The starting design is a 64-residue minibinder that lays two helices against a helical face of its target, a response regulator receiver domain-containing protein from Cytophagales.

Target sequence: MEQTYRVLIVDDDPDDQFLIKIAFEQESEKFILDIASDGNEVLTMIQTPLFLPDLILLDLNMPFVSGFGVLQYLKESPRHCHIPVIILTTSSQPDDVEQAYRFGANTFITKPSSHQELTRLVRHLRVYWFELATIYTAGIR

Starting binder sequence: SKPRFQRKLNPSTLQEAREVLAEAQAHLIAAVASGDDSPEGRAEKAYLRDAIEKLEKRIRELEQ

Modelled complex:
């Protein structure tokens, strides 16, 4: 069975959702992408027994449940705390960066301003998290 | 002034469906990059997203 890379994209902006999704699809056919448009959708998805992403891209600026709330929930959950969370957001405020790392984010990245830069970012994420890093996967999917 | 996407969304072959999908994706990338948040720009992006979804579904049907 061919190894797959399951990535959850958490972002409420449909343009950003599309650009991120296409950048991953163009990078590799091994990506299986799920999209959550707000924090409530994330909470519903992760309560599903068979849903365990290998990596989460999380925007901080979302309605209803903030990205910080989602991050805190994930890192306090015994089932999900191992999943790397990459903040990908328009914010570059130092307080947001500090808080994200305090809540256990693995990396904080300001959203690139062009599709070319986003494509390059996704290539680096693939190489680091799926070729170089050892990540925990919770069994057969 | 911008080229509009005008392709059928139910192609009969995988090759054609993938070509049409790639074209629709390129148009949406360009539409997002333009930064046009007018009602017309939002409608174009919404149409392109819907077209892409239909083409992805069509590809899954043809792959069965």
């Amino acid at each position: 069975m061919e190894q797959t890379y399951r990535v959850l994209i958490v972002d409420d902006d449909p343009d950003d959702q599309f650009l991120i999704k296409i950048a991953f699809e163009q990078e590799s056919e091994k990506f299986i992408l799920d999209i959550a448009s707000d924090g409530n959708e994330v909470l519903t998805m992760i309560q599903t027994p068979l849903f365990l992403p290998d990596l989460i891209l999380l925007d901080l600026n979302m309605p209803f449940v903030s990205g910080f709330g989602v991050l805190q929930y994930l890192k306090e959950s015994p089932r999900h705390c191992h999943i790397p969370v990459i903040i990908l957001t328009t914010s570059s405020q130092p307080d947001d960066v500090e808080q994200a790392y305090r809540f256990g984010a693995n990396t904080f990245i300001t959203k690139p301003s062009s599709h070319q830069e986003l494509t390059r970012l996704v290539r680096h994420l693939r190489v680091y998290w799926f070729e170089l890093a050892t990540i925990y996967t919770a069994g057969i999917r | 002034s911008k080229p509009r996407f005008q392709r059928k969304l139910n192609p009969s072959t995988l090759q054609e469906a993938r070509e049409v999908l790639a074209e629709a994706q390129a148009h949406l990338i360009a539409a997002v990059a333009s930064g046009d948040d007018s009602p017309e720009g939002r409608a174009e992006k919404a149409y392109l997203r819907d077209a892409i979804e239909k083409l992805e579904k069509r590809i899954r049907e043809l792959e069965q």

On binder helix 1, Q25, L28 and I29 gather around target F18. Q25 also touches target I22, I29 reaches target H115, and V32 rests against target D15 and L19. On helix 2, I52 meets target F18, while K45 and R49 form salt bridges with target D15, and R49 also lies against target P14. Binder E56 pairs with target K21 but sits near the like charge of target E25.

All structures, and the effect of each mutation on binding, come from computational prediction and are not measured. Each variant is built on and compared with the template, the best design up to that point, and mutations always refer to the binder.

The first variant, Q25Y, is predicted to weaken binding. The original glutamine lies against target F18 and I22, and with tyrosine there the model cannot place the binder reliably. The rigid aromatic ring may be too bulky for this spot, although no dependable structure shows it. The starting design remains the template.

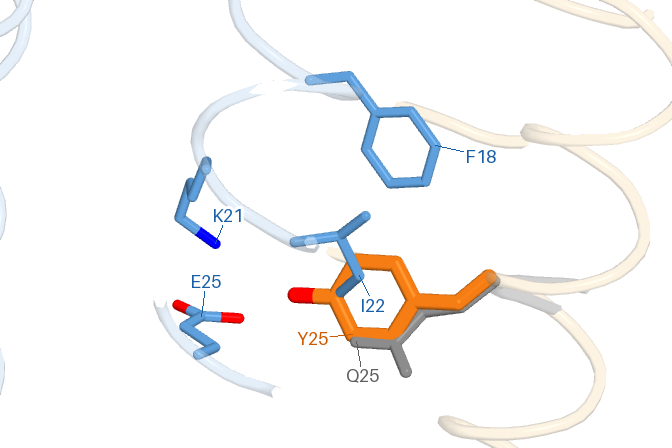
Q25Y is overlaid on the starting design's pose, with the old side chain in gray, the new one in orange and target F18, K21, I22 and E25 in blue. Throughout, dashed lines are the polar contacts of just the one model drawn; the discussion ignores those that don't recur across predictions.

With E53L, predicted binding is greatly improved. The glutamate on helix 2 has no consistent contact with the target, whereas the leucine sits against target F18. The surroundings adjust as well: binder R49 gains contact with target F18, binder Q25 and I29 lose theirs, and binder L28 now reaches target L19. The likely explanation is that a nonpolar side chain covers the phenyl ring far more favorably than a carboxylate, which is costly to remove from water. This variant becomes the template.

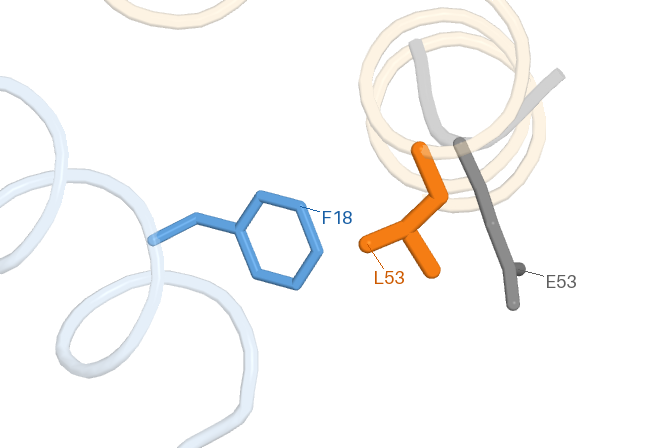
E53L is shown beside target F18.

Combining L28V with R49M sends computed binding sharply down. In the template, L28 touches target F18 and L19, and R49 lies along target P14 and F18 while pairing with target D15. The variant has no well-defined binding mode. Valine shortens the reach from helix 1 and methionine cannot form the salt bridge, so either mutation could be responsible.

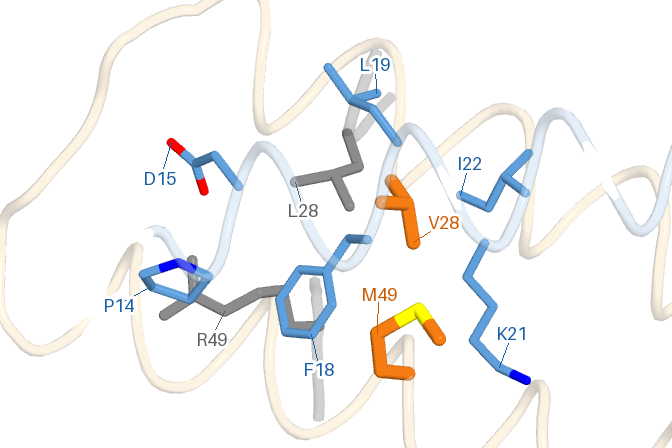
L28V and R49M are shown with target P14, D15, F18, L19, K21 and I22.

The variant carrying I29M and I52V is much less likely to bind, by the model. Template I29 contacts target L19 and H115, and I52 contacts target F18, but after the mutations the binder's position is uncertain. Both replacements are still hydrophobic, which suggests that shape or length matters at one or both sites.

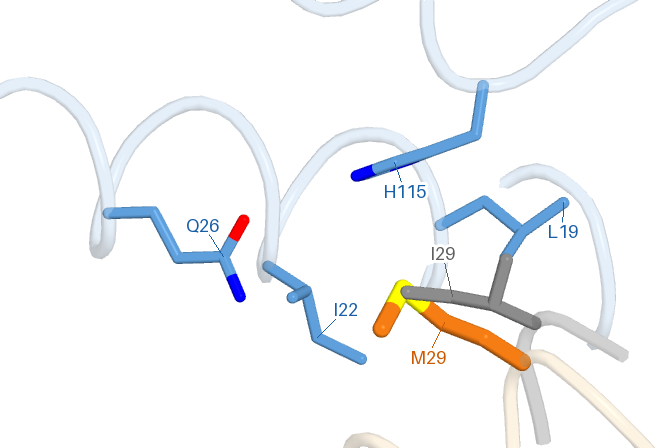
I29M, one mutation of the pair, is shown near target L19, I22, Q26 and H115.

I29H together with V32L strongly reduces predicted binding. The two original residues lie about a turn apart on helix 1 and share target L19, with I29 also touching target H115 and V32 touching target D15. No trustworthy complex emerges for the variant. Histidine may be too polar for its site, or leucine too large for the space that valine fills.

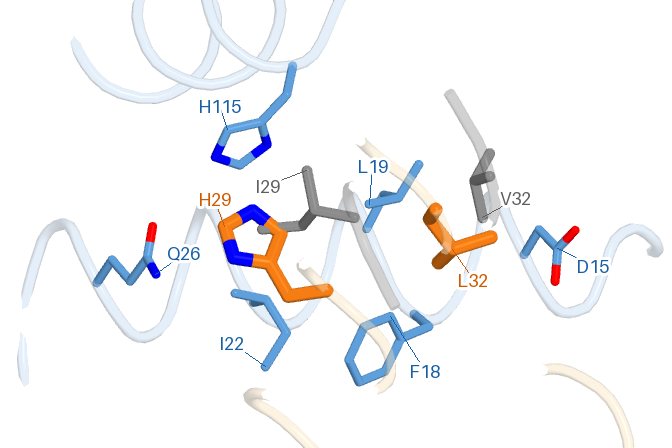
I29H and V32L appear among target D15, F18, L19, I22, Q26 and H115.

Computed binding goes down with I52Y. The isoleucine touches only target F18, while the tyrosine extends across target F18, K21, I22 and E25 and hydrogen-bonds to that glutamate. Elsewhere, binder Q25 gains a hydrogen bond to target Q26, and binder L28 loses contact with target L19. These contacts do not readily explain the decline, and they show that a broader footprint need not give a better prediction. The E53L design stays as the template.

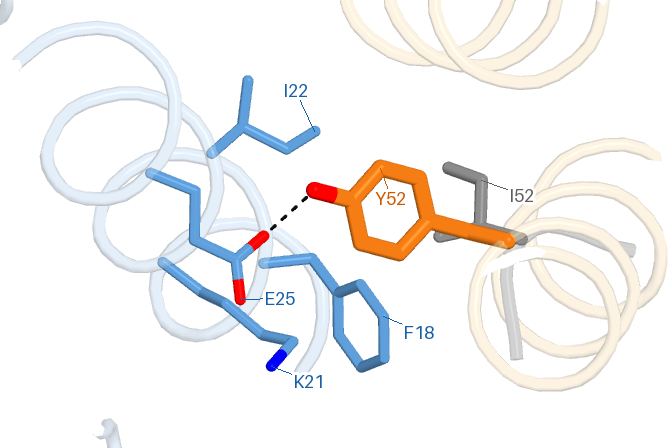
I52Y is shown against target F18, K21, I22 and E25.

I29A is predicted to weaken binding severely. Alanine removes most of the side chain that spans target L19 and H115, and the model no longer settles on a docked arrangement. As the only mutation in this variant, it points directly to position 29, where nonpolar bulk probably helps seat helix 1.

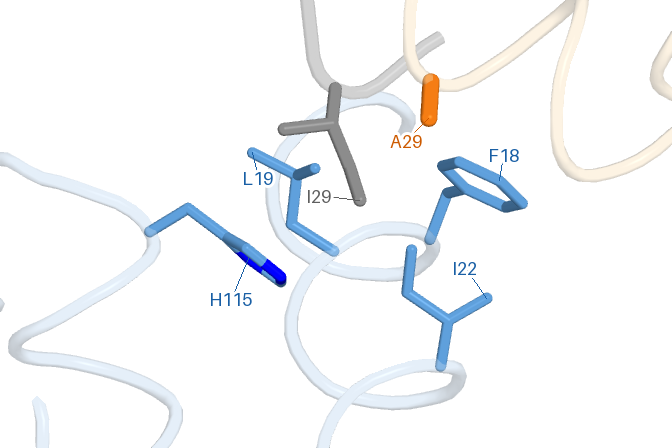
I29A is drawn with target F18, L19, I22 and H115.

For R49N, predicted binding is greatly reduced. Arginine does two jobs in the template: its long side chain rests on target P14 and F18, and its charged tip pairs with target D15. Asparagine is short and neutral, so it is probably unable to do either, and the resulting complex is poorly defined.

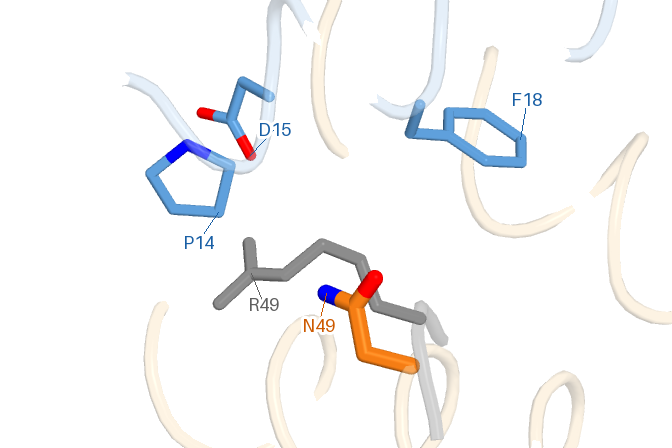
R49N is shown next to target P14, D15 and F18.

L28D makes the design far less likely to bind, by the model. The leucine lies against target F18 and L19, and the aspartate variant has no dependable placement. A carboxylate at this site would presumably give up hydrophobic contact while bringing a charge against nonpolar side chains.

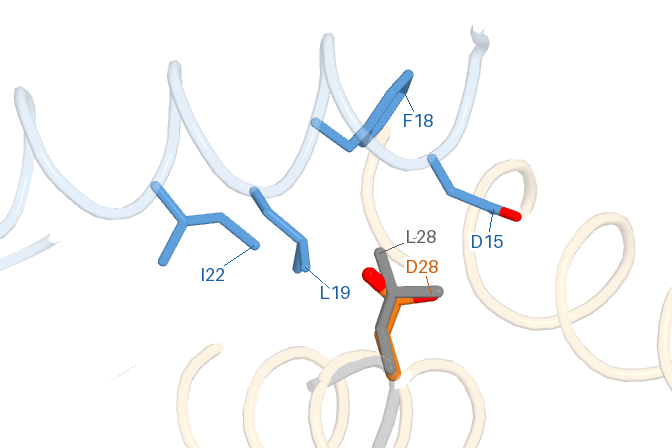
L28D is superimposed on the template's pose, with target D15, F18, L19 and I22.

Pairing L28M with I52K causes a large drop in computed binding. Template L28 and I52 approach target F18 from different helices, and the model is unsure where the double mutant sits. Lysine's charge beside the aromatic ring is a plausible cause, but the change of shape at position 28 may also contribute.

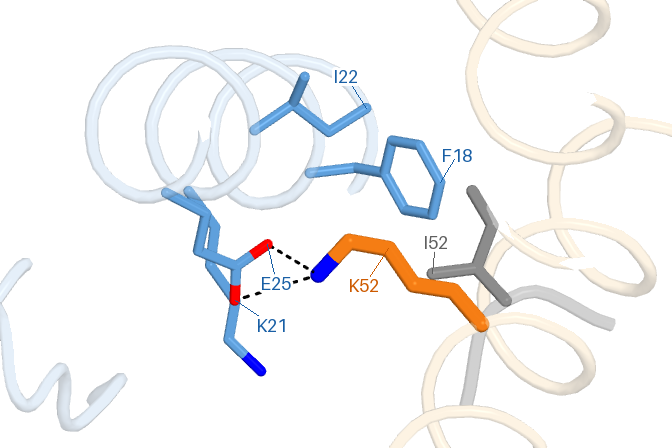
I52K, from the double mutant, is shown with target F18, K21, I22 and E25.

L28E plus I29L is predicted to weaken binding greatly. In the template these adjacent residues together cover target F18, L19 and H115, whereas the variant gives no reliable contacts to compare. Glutamate may carry the same penalty as aspartate at position 28, so the result says little about whether leucine alone is tolerated at position 29.

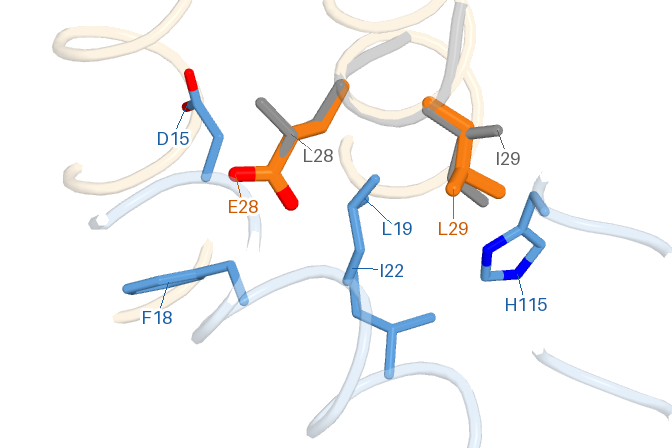
L28E and I29L are laid onto the template's pose near target D15, F18, L19, I22 and H115.

K45R combined with I52M is predicted to strengthen binding. Arginine at position 45 keeps the contact and salt bridge that lysine makes with target D15. Methionine at position 52 retains target F18 and adds target I22. On helix 1, Q25 gains a hydrogen bond to target E25 and I29 now touches target I22, while L28 loses target L19. The flexible methionine may follow the nonpolar surface better than isoleucine or the bulky tyrosine, and arginine may pair more favorably with the aspartate, but neither mutation is tested alone. Both are carried forward with E53L in the new template.

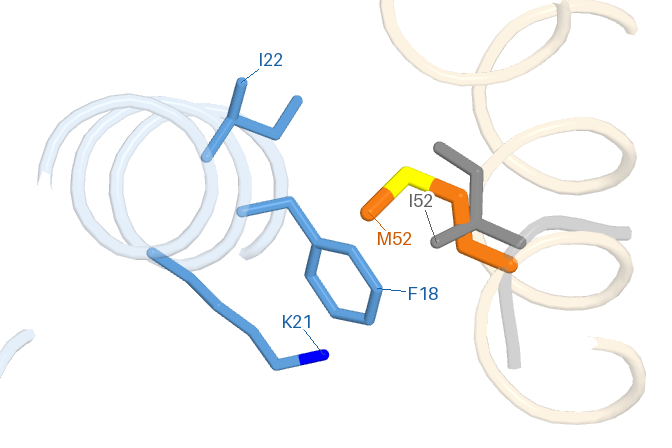
I52M, one of the two mutations, is shown with target F18, K21 and I22.

On this template, I29A with E56R sharply reduces predicted binding. I29 here contacts target I22 and H115, and E56 forms a salt bridge with target K21 close to target E25. Arginine could in principle pair with that glutamate, at the price of facing the lysine, but the model finds no convincing complex. Because I29A alone is already very damaging in the earlier template, the effect of the charge reversal remains unknown.

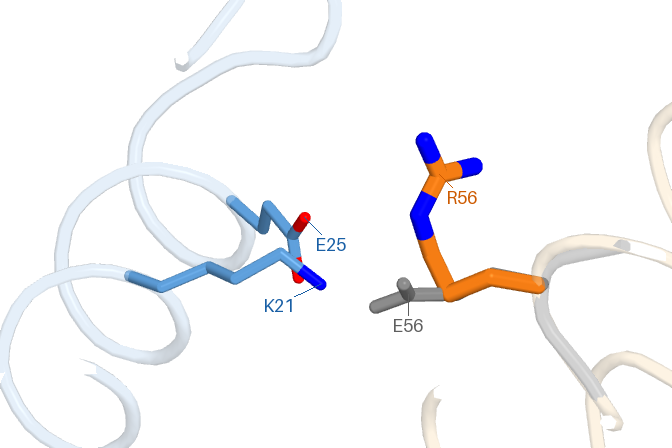
E56R is overlaid on the template's pose beside target K21 and E25.

Computed binding falls steeply with L28V and L53F. The binder still docks in a defined way, with phenylalanine taking over the leucine's contact with target F18. Position 28, however, shifts from target F18 to target I22, and binder M52 gains contact with target K21. The smaller residue on helix 1 and the larger one on helix 2 may fit less well around target F18, though the contacts alone do not account for so large a loss.

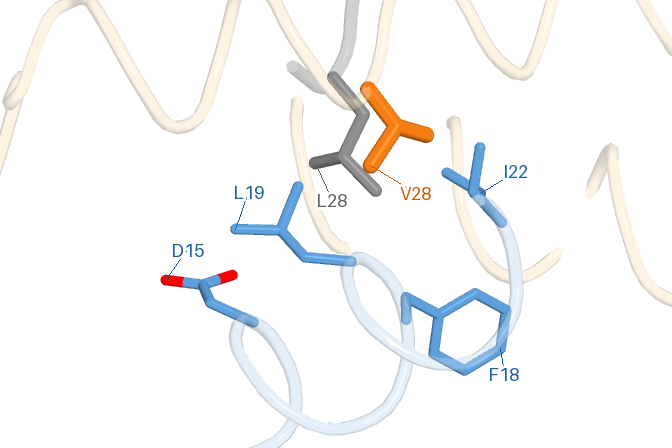
L28V, from this pair, is drawn with target D15, F18, L19 and I22.

The V32A and R49K variant is much less likely to bind, according to the model. Template V32 touches target D15 and L19, and R49 engages target P14, D15 and F18, but the variant's orientation is unresolved. Keeping a positive charge at position 49 is not sufficient in this combination. The loss could reflect the missing guanidinium group, the smaller side chain at position 32, or both.

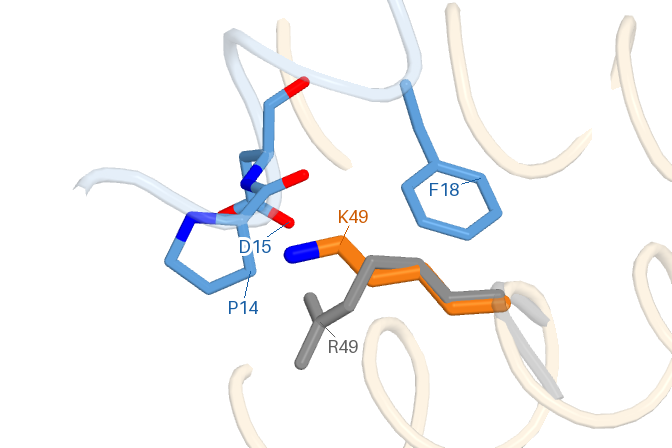
R49K is placed on the template's pose with target P14, D15 and F18.

I29A, now made alone in the template containing R45 and M52, greatly reduces predicted binding. Without the isoleucine that meets target I22 and H115, the binder again cannot be placed with confidence. The helix 2 mutations evidently do not compensate, and I29A would be enough to explain the result of its pairing with E56R.

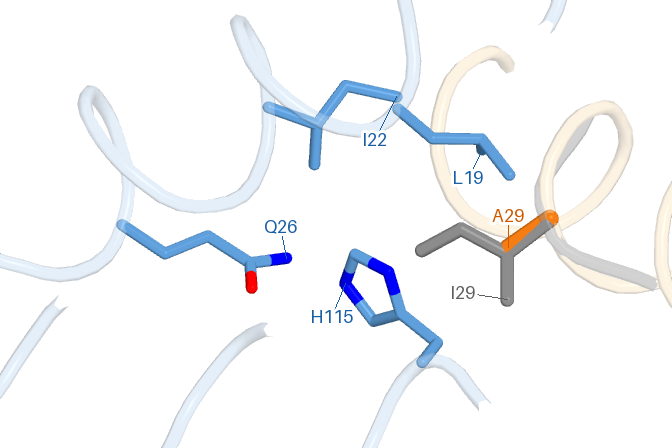
I29A is superimposed on the template's pose near target L19, I22, Q26 and H115.

Q25D is predicted to weaken binding by a wide margin. Binder Q25 rests on target I22 and hydrogen-bonds to target E25, while the variant yields no credible docked structure. Aspartate is shorter, lacks the amide's hydrogen-bond donor and would put a negative charge near the target glutamate, all of which probably count against it.

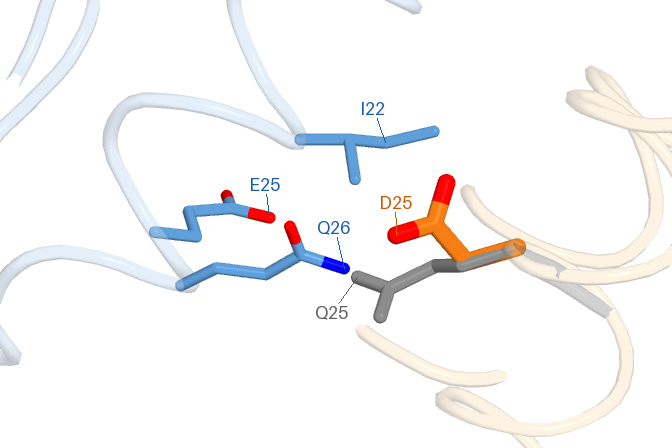
Q25D is overlaid on the template's pose with target I22, E25 and Q26.

With R45N and R49M, computed binding goes far down. Both arginines form salt bridges with target D15 in the template, and neither replacement is charged. The model gives no clear binding mode, consistent with a need for positive charge opposite this aspartate, although the share due to each position cannot be separated.

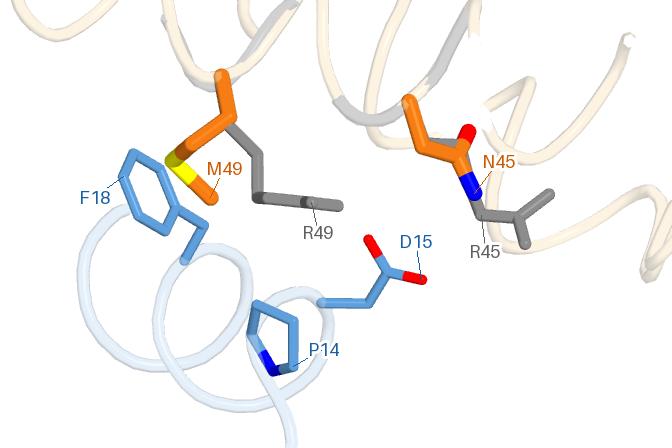
R45N and R49M are laid onto the template's pose beside target P14, D15 and F18.

R49V leaves the design far less likely to bind, by the model. Arginine's contacts with target P14, D15 and F18 give way to an uncertain interface. Valine is short, uncharged and less favorable in a helix. Taken with R49N, the result suggests that a small neutral residue, polar or not, cannot stand in for this arginine.

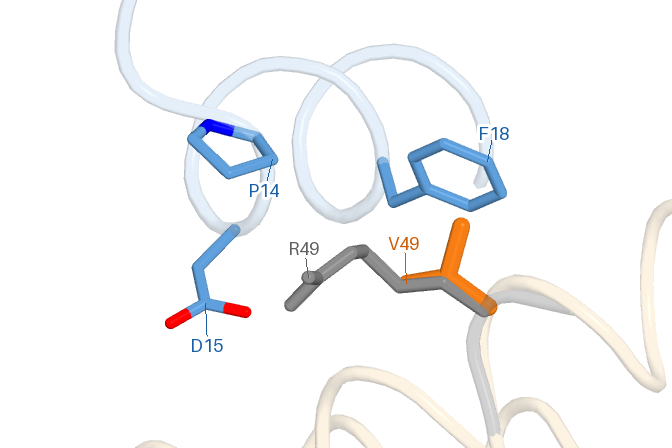
R49V is shown on the template's pose with target P14, D15 and F18.

The best design overall carries K45R, I52M and E53L. Its predicted binding is greatly improved over the starting design, and its interface is modelled with confidence.

Final binder sequence: SKPRFQRKLNPSTLQEAREVLAEAQAHLIAAVASGDDSPEGRAERAYLRDAMLKLEKRIRELEQ

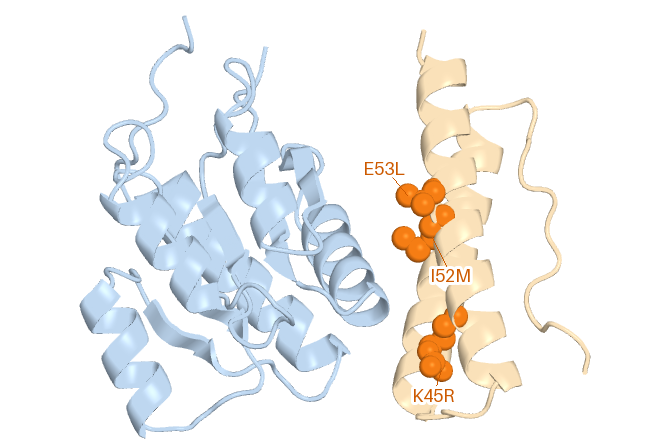
The final complex is shown with the target in pale blue, the binder in pale orange and the side chains changed by K45R, I52M and E53L as orange spheres.

The predictions favor a binder that surrounds target F18 with nonpolar side chains from both helices, here L28, M52 and L53. Leucine in place of glutamate at position 53 is the clearest single gain, while methionine at 52 is supported only jointly with arginine at 45. Beside this core, the favored binder has isoleucine at 29 against target I22 and H115, and keeps valine at 32 against target D15 and L19. Opposite target D15 it has long, positively charged residues at 45 and 49, with the strongest evidence for arginine at 49. Glutamine at 25 suits target I22 and E25. Binder E56 retains its salt bridge with target K21, though its importance is not tested separately.

The predictions disfavor acidic residues at binder positions 25, 28 and 53, tyrosine at 25 or 52, alanine at 29, and short neutral side chains at 49. Even conservative replacements fare badly in several pairs, so this target appears to want the appropriate side-chain length and shape as well as matching charge and hydrophobicity.